# Side-chain swaps in a nanobody against an Aeromonas ANR family regulator

The starting design was a 119-residue nanobody set against a mostly helical surface of an ANR family transcriptional regulator from Aeromonas. All structures and outcomes here are computed, with binding changes reflecting how a structure prediction model rated each interface.

Target: MNKPVLIVSFLKVIGSIRAISHQVIGEFVSKEKYLEIAGQAANLERAKEFKLAAILWIEAQTFALASTNRMWCENRAERCRFMDEKKR

Starting nanobody: QVQLVESGGGLVQAGGSLRLSCAASGYTSGIIFMGWYRQAPGKERELVAGIMRRTGSTYYADSVKGRFTISRDNAKNTVYLQMNSLKPEDTAVYYCAALDVDTYPGKYWGQGTQVTVSS

Modelled complex:
Amino acid sequence: MNKPVLIVSFLKVIGSIRAISHQVIGEFVSKEKYLEIAGQAANLERAKEFKLAAILWIEAQTFALASTNRMWCENRAERCRFMDEKKR
Amino acid sequence: QVQLVESGGGLVQAGGSLRLSCAASGYTSGIIFMGWYRQAPGKERELVAGIMRRTGSTYYADSVKGRFTISRDNAKNTVYLQMNSLKPEDTAVYYCAALDVDTYPGKYWGQGTQVTVSS
Repeated sequence: MNKPVLIVSFLKVIGSIRAISHQVIGEFVSKEKYLEIAGQAANLERAKEFKLAAILWIEAQTFALASTNRMWCENRAERCRFMDEKKR
Repeated sequence: QVQLVESGGGLVQAGGSLRLSCAASGYTSGIIFMGWYRQAPGKERELVAGIMRRTGSTYYADSVKGRFTISRDNAKNTVYLQMNSLKPEDTAVYYCAALDVDTYPGKYWGQGTQVTVSS
């Protein structure tokens, strides 16, 4: 294995590690914000503040990385909007 | 703790305008939502307009869309409600509210400011 090829392969590995580390930190920050906002959306829903709960479920959706969480937020928001209309 | 101070209410003729202000002070870094509720005599308090801190996304009740505009000044931790084309039906006490990530089950509330729209 000649030295130029080994050096290029090593630099690619270092670049990949840095990219993965940056992505993991960004995913942690997004997950933390998701839990904060979705937690408050759930609290508001439990308190029957359905209008604001729906707003926060949609905001939480913007931080959801997994499609299952995005679908959950959409479904909770829809239910909250329905409950708000029925409460009228 | 968060303190909210409202200003800008008053008496105005139908078709007129008012601008409400709400300044937040204290520990404001946890605020995720600020908005305006109103309560007319004999009615429940309703959300009129709001703004999400992180995205700037806005909400308006159907009854005020196109007439009211919420905005923010991040440097002053202040939100504004520009109320145009006011109707007698807009008569209410207007309350500023802030939702914090740690507050449960409630919100921080201002003292309220009276808006009266005469025909």

Numbering is sequential along each chain, without an antibody scheme. The binder's CDR1 touched target Q40 and L52, while CDR2 reached K33, K51, I55, L56, E59 and F63. CDR3 hydrogen-bonded to target Q40 through its backbone, rested on L56 and made a salt bridge with E49. Each swap below changed the binder, starting from the working design, the best one so far.

## T55I and L99E

In simulations, T55I with L99E was predicted to bind far less favorably than the start. T55 in CDR2 had hydrogen-bonded to target E59, and L99 in CDR3 had leaned on target L56. The variant could not be placed reliably. Losing a hydroxyl or putting charge against a leucine could each be responsible.

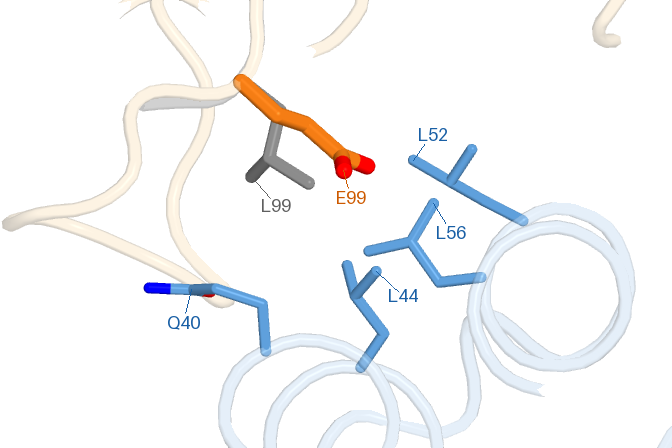
L99E overlaid on the earlier pose near target Q40, L44, L52 and L56, with the old side chain gray, the new one orange and target residues blue. Here and below, any dashes link polar atoms that lie close in one sampled model; only those that persist from model to model count as bonds in the text.

## Y59S and L99F

My read on Y59S with L99F: a large loss in predicted affinity. Y59 in CDR2 had covered target K51 and I55, a surface serine is too small to span, while phenylalanine added bulk at 99. With no dependable pose, I can't divide the blame.

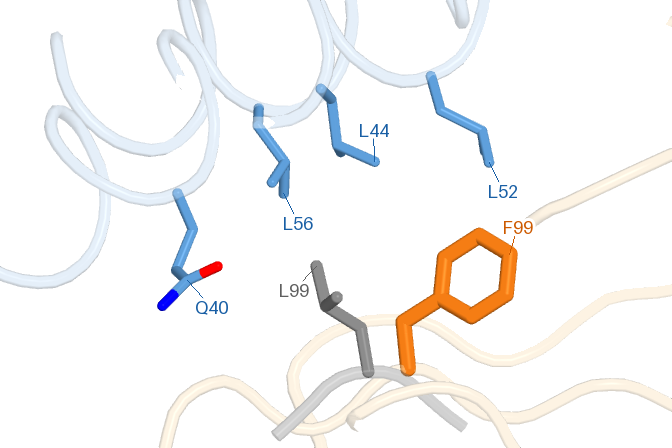
L99F with target Q40, L44, L52 and L56.

## Y59P

With Y59P, predicted binding was poorer, and the pose was uncertain. Proline removed the aromatic ring that had lain on target K51 and I55, and may also have distorted the binder's strand.

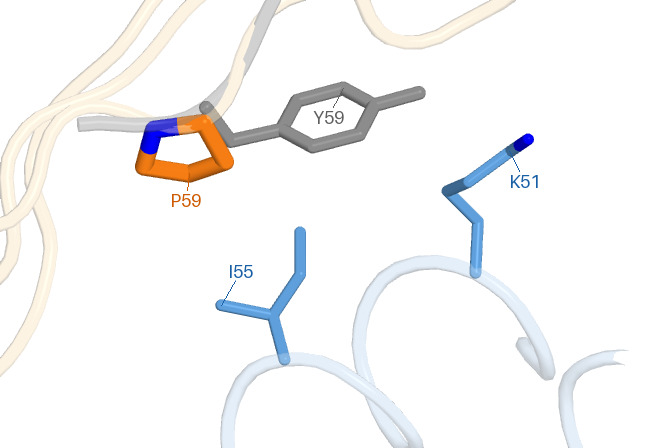
Y59P overlaid on the earlier pose beside target K51 and I55.

## I32K

The I32K variant was predicted to bind far less favorably. I32 in CDR1 had nestled against target Q40. No clear pose emerged, but a long, charged side chain may fit badly where a compact hydrophobic one had sat.

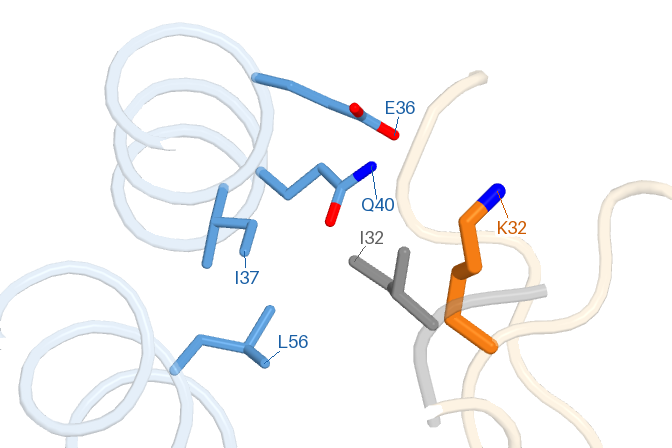
I32K with target E36, I37, Q40 and L56.

## T103S

For T103S, my read is no real difference in predicted affinity. The backbone of T103 in CDR3 had hydrogen-bonded to target Q40, whereas serine only grazed it. Neither that bond nor the methyl group seemed essential, and threonine stayed.

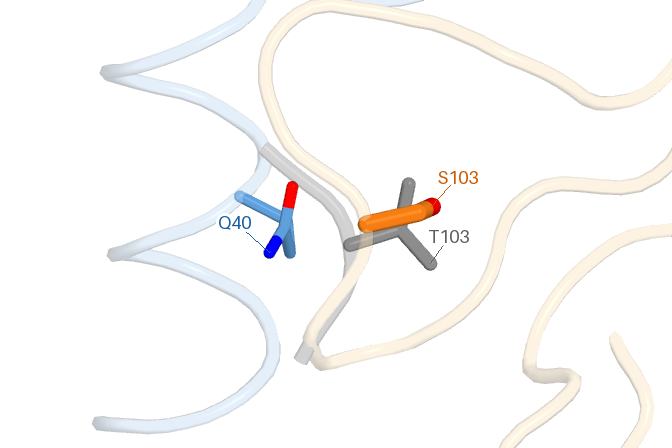
T103S beside target Q40.

## V101N

V101N was expected to make binding much poorer. V101 in CDR3 had bonded to target Q40 through its backbone, which asparagine could also do in principle. The complex became uncertain, so the contacts don't explain the loss, though branched valine may have helped shape the loop.

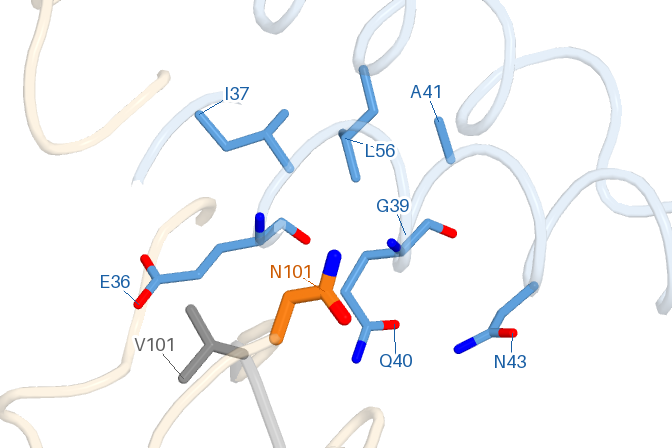
V101N overlaid on the earlier pose near target E36, I37, Q40 and N43.

## P105G

In simulations, P105G was predicted to bind more favorably than the start. Proline in CDR3 had only brushed target E49, but glycine made a backbone hydrogen bond to target Q40. Binder T103 gained a hydrogen bond to Q40 as V101 lost its backbone one. Glycine's flexibility and free NH plausibly let the loop resettle. This became the working design.

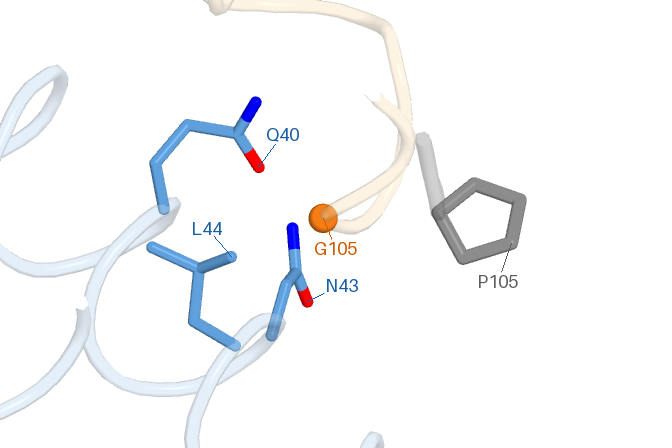
P105G with target Q40, N43 and L44.

## R54D

My read on R54D: a gain in predicted affinity. In CDR2, arginine had paired with target E36 while lying against K33, also positive, and F63. Aspartate kept the K33 and F63 contacts and formed a salt bridge with K33. That pairing apparently outweighed losing the E36 bridge and sitting near negative target E59. D54 was carried forward.

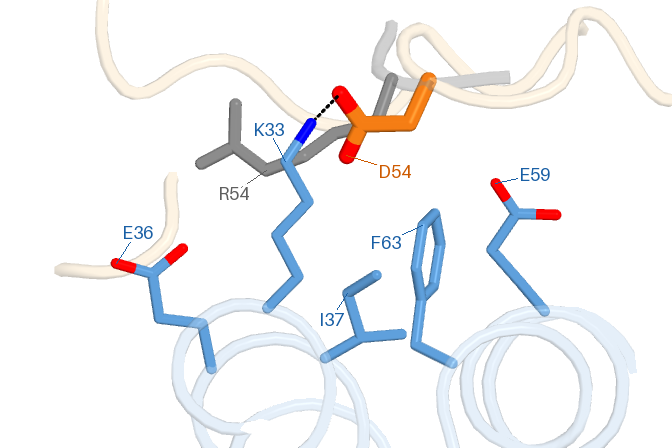
R54D with target K33, E36, E59 and F63.

## D54Y and L99E

With D54Y and L99E together, expected binding was much poorer. Tyrosine touched target K33, I37 and F63 but gave up the salt bridge. Glutamate at 99 kept target L44, traded L56 for L52 and hydrogen-bonded to Q40, while binder G105 lost its Q40 bond. A charge among leucines looks costly, but neither swap was tested alone.

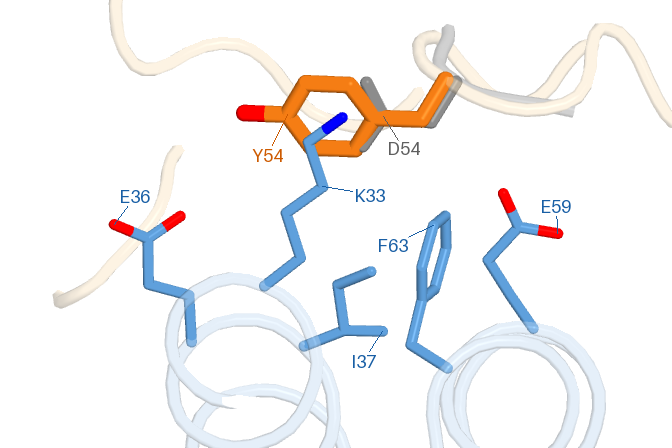
D54Y with target K33, I37, E59 and F63.

## Y59R

The Y59R variant was predicted to bind far less favorably, with no trustworthy pose. By then, tyrosine was hydrogen-bonding to target K51 as well as covering K51 and I55. Arginine presumably brought repulsion from the lysine, on top of the ring loss shared by the other swaps here.

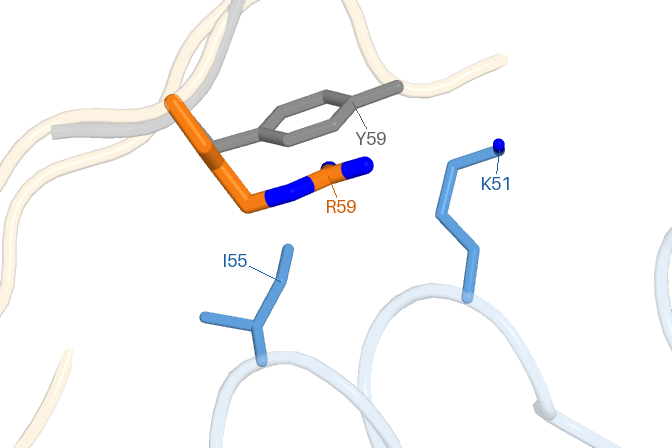
Y59R overlaid on the earlier pose beside target K51 and I55.

## I32N and V101A

I read I32N with V101A as a large loss in computed affinity. N32 replaced nonpolar contact with target Q40 by a hydrogen bond, and A101 still touched target E36, as valine had. Elsewhere, binder L99 reached target L52, but D54 left target F63, and T55 and D100 lost backbone bonds to target E59 and Q40, respectively. The pair seemed to unsettle neighboring loops.

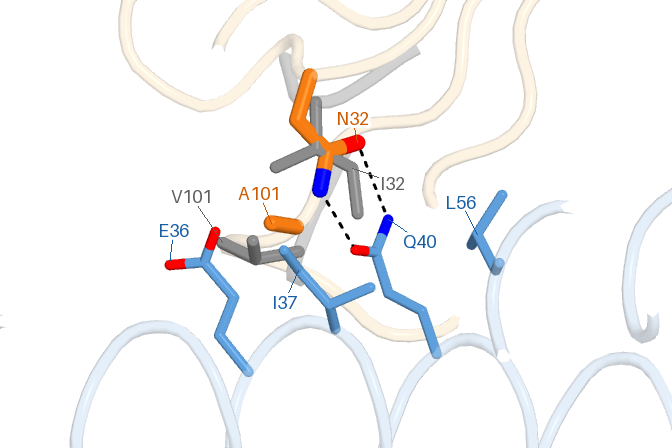
I32N and V101A with target E36, I37, Q40 and L56.

## Y104H

With Y104H, binding was expected to be comparable. Either ring at this CDR3 position only skimmed target Q40 and N43, which may explain the indifference. Bonds to Q40 shuffled, with binder V101 gaining and D100 and T103 losing. Tyrosine stayed.

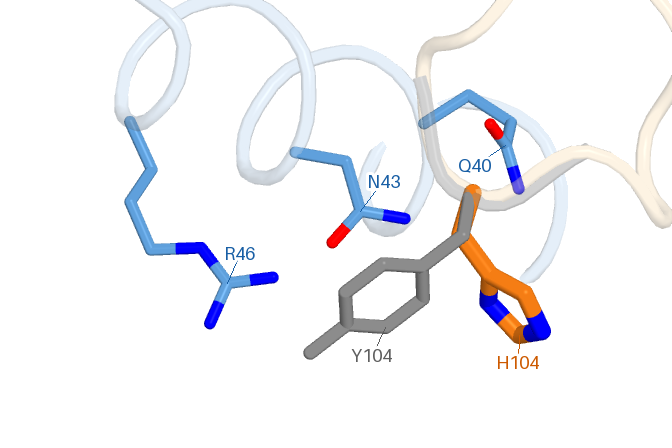
Y104H with target Q40, N43 and R46.

## M52G

The M52G variant was predicted to bind far less favorably. Methionine in CDR2 had spanned target I55, L56 and E59, while glycine hardly reached E59. Binder F33 picked up I55 and L56, but hydrogen bonds from binder T55's backbone and Y59 vanished. Removing the side chain probably left a hollow that neighbors filled poorly.

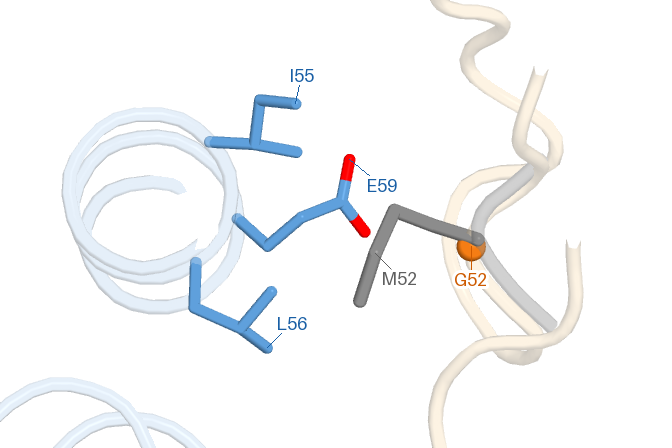
M52G with target I55, L56 and E59.

## M52L and S57R

My read on M52L with S57R: a gain in predicted affinity. Leucine held target L56 and E59 but let go of I55. Serine in CDR2 had scarcely met target E59, whereas arginine formed a salt bridge with it, lay along I58 and hydrogen-bonded to T62. Binder I32 also reached target L56, and binder T55 reached T62. Both swaps entered the working design, their separate shares unresolved.

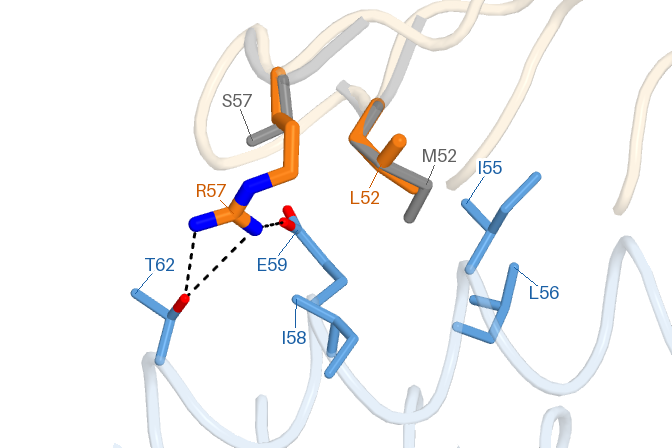
M52L and S57R with target I55, L56, I58, E59 and T62.

## R57I

R57I was expected to make binding much poorer. Isoleucine kept none of arginine's hold on target I58, E59 and T62, and the added contacts of binder I32 and T55 disappeared. Binder L52 touching target I55 did not make up for it. Isoleucine probably lacked both the reach and the charge.

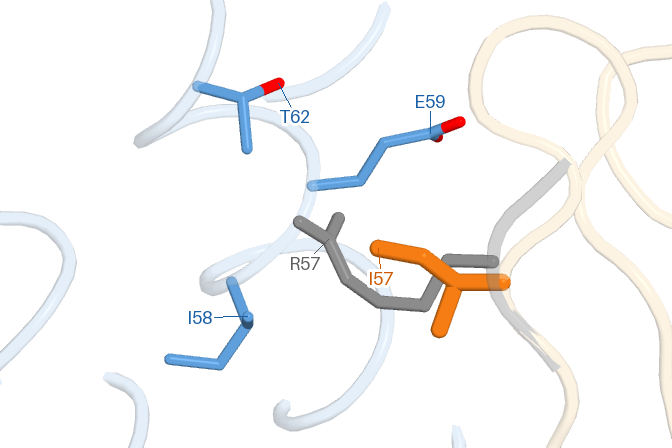
R57I with target I58, E59 and T62.

## R57Q

In simulations, R57Q was predicted to bind less favorably than the working design. Glutamine is polar and fairly long, yet it made no lasting target contact, although binder V101 regained its bond to target Q40. This suggests that polarity alone could not replace arginine's salt bridge and reach.

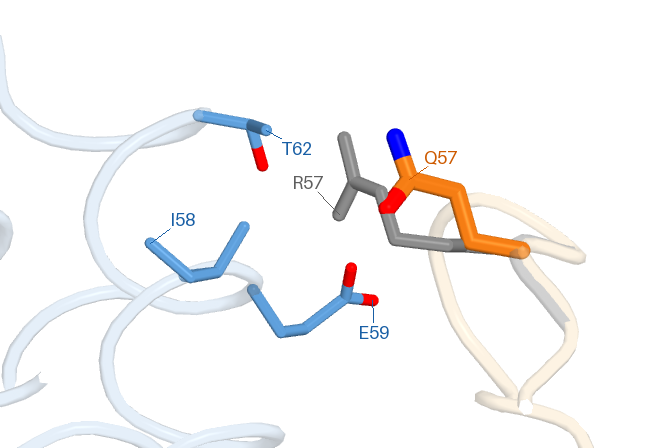
R57Q with target I58, E59 and T62.

## T55N

I read T55N as a loss in computed affinity. Threonine had bonded to target E59 through backbone and side chain while fitting against T62 and F63. Asparagine hydrogen-bonded to E59 and T62 but lost the backbone bond and F63 contact, and binder R57 lost its T62 bond. Threonine's compact, branched shape seemed to matter alongside its hydroxyl.

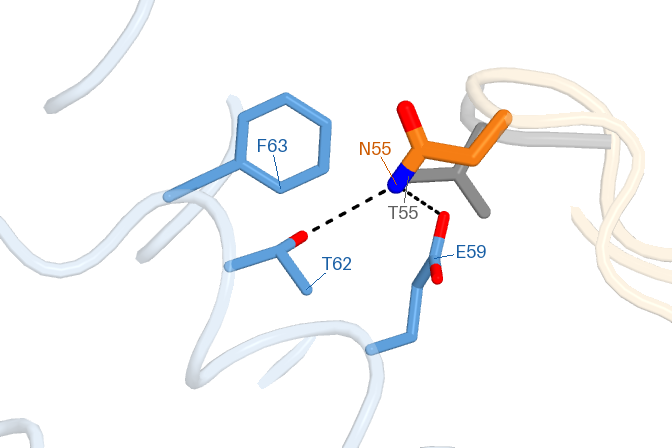
T55N with target E59, T62 and F63.

## The final design and what this target wants

The best design carried M52L, R54D, S57R and P105G. It was predicted to bind far better than the start, with a confidently modelled interface.

Final nanobody: QVQLVESGGGLVQAGGSLRLSCAASGYTSGIIFMGWYRQAPGKERELVAGILRDTGRTYYADSVKGRFTISRDNAKNTVYLQMNSLKPEDTAVYYCAALDVDTYGGKYWGQGTQVTVSS

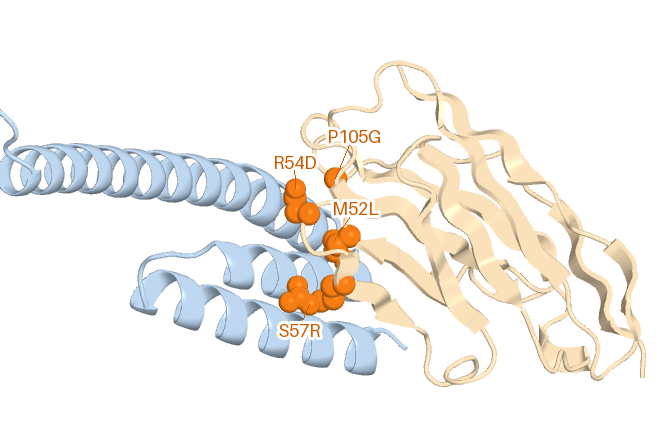
The final complex, with the target pale blue, the binder pale orange and the changed side chains as orange spheres.

The predictions favor hydrophobic cover around target L56, supplied by binder I32, leucine at 52 and L99, plus tyrosine at 59 over target K51 and I55. Around that patch, they favor matched polar partners in CDR2: aspartate at 54 for target K33, threonine at 55 for E59, and arginine at 57 for E59 and T62. In CDR3, they favor valine at 101 and glycine at 105, with the loop hydrogen-bonding to target Q40. Positions 103 and 104 tolerated conservative swaps.

The predictions argue against lysine at 32, asparagine at 55 or 101, glycine at 52, and giving up R57 or Y59. Replacing L99 also looks risky, though it was only tried alongside other swaps. New hydrogen bonds did not rescue variants that lost close nonpolar fit.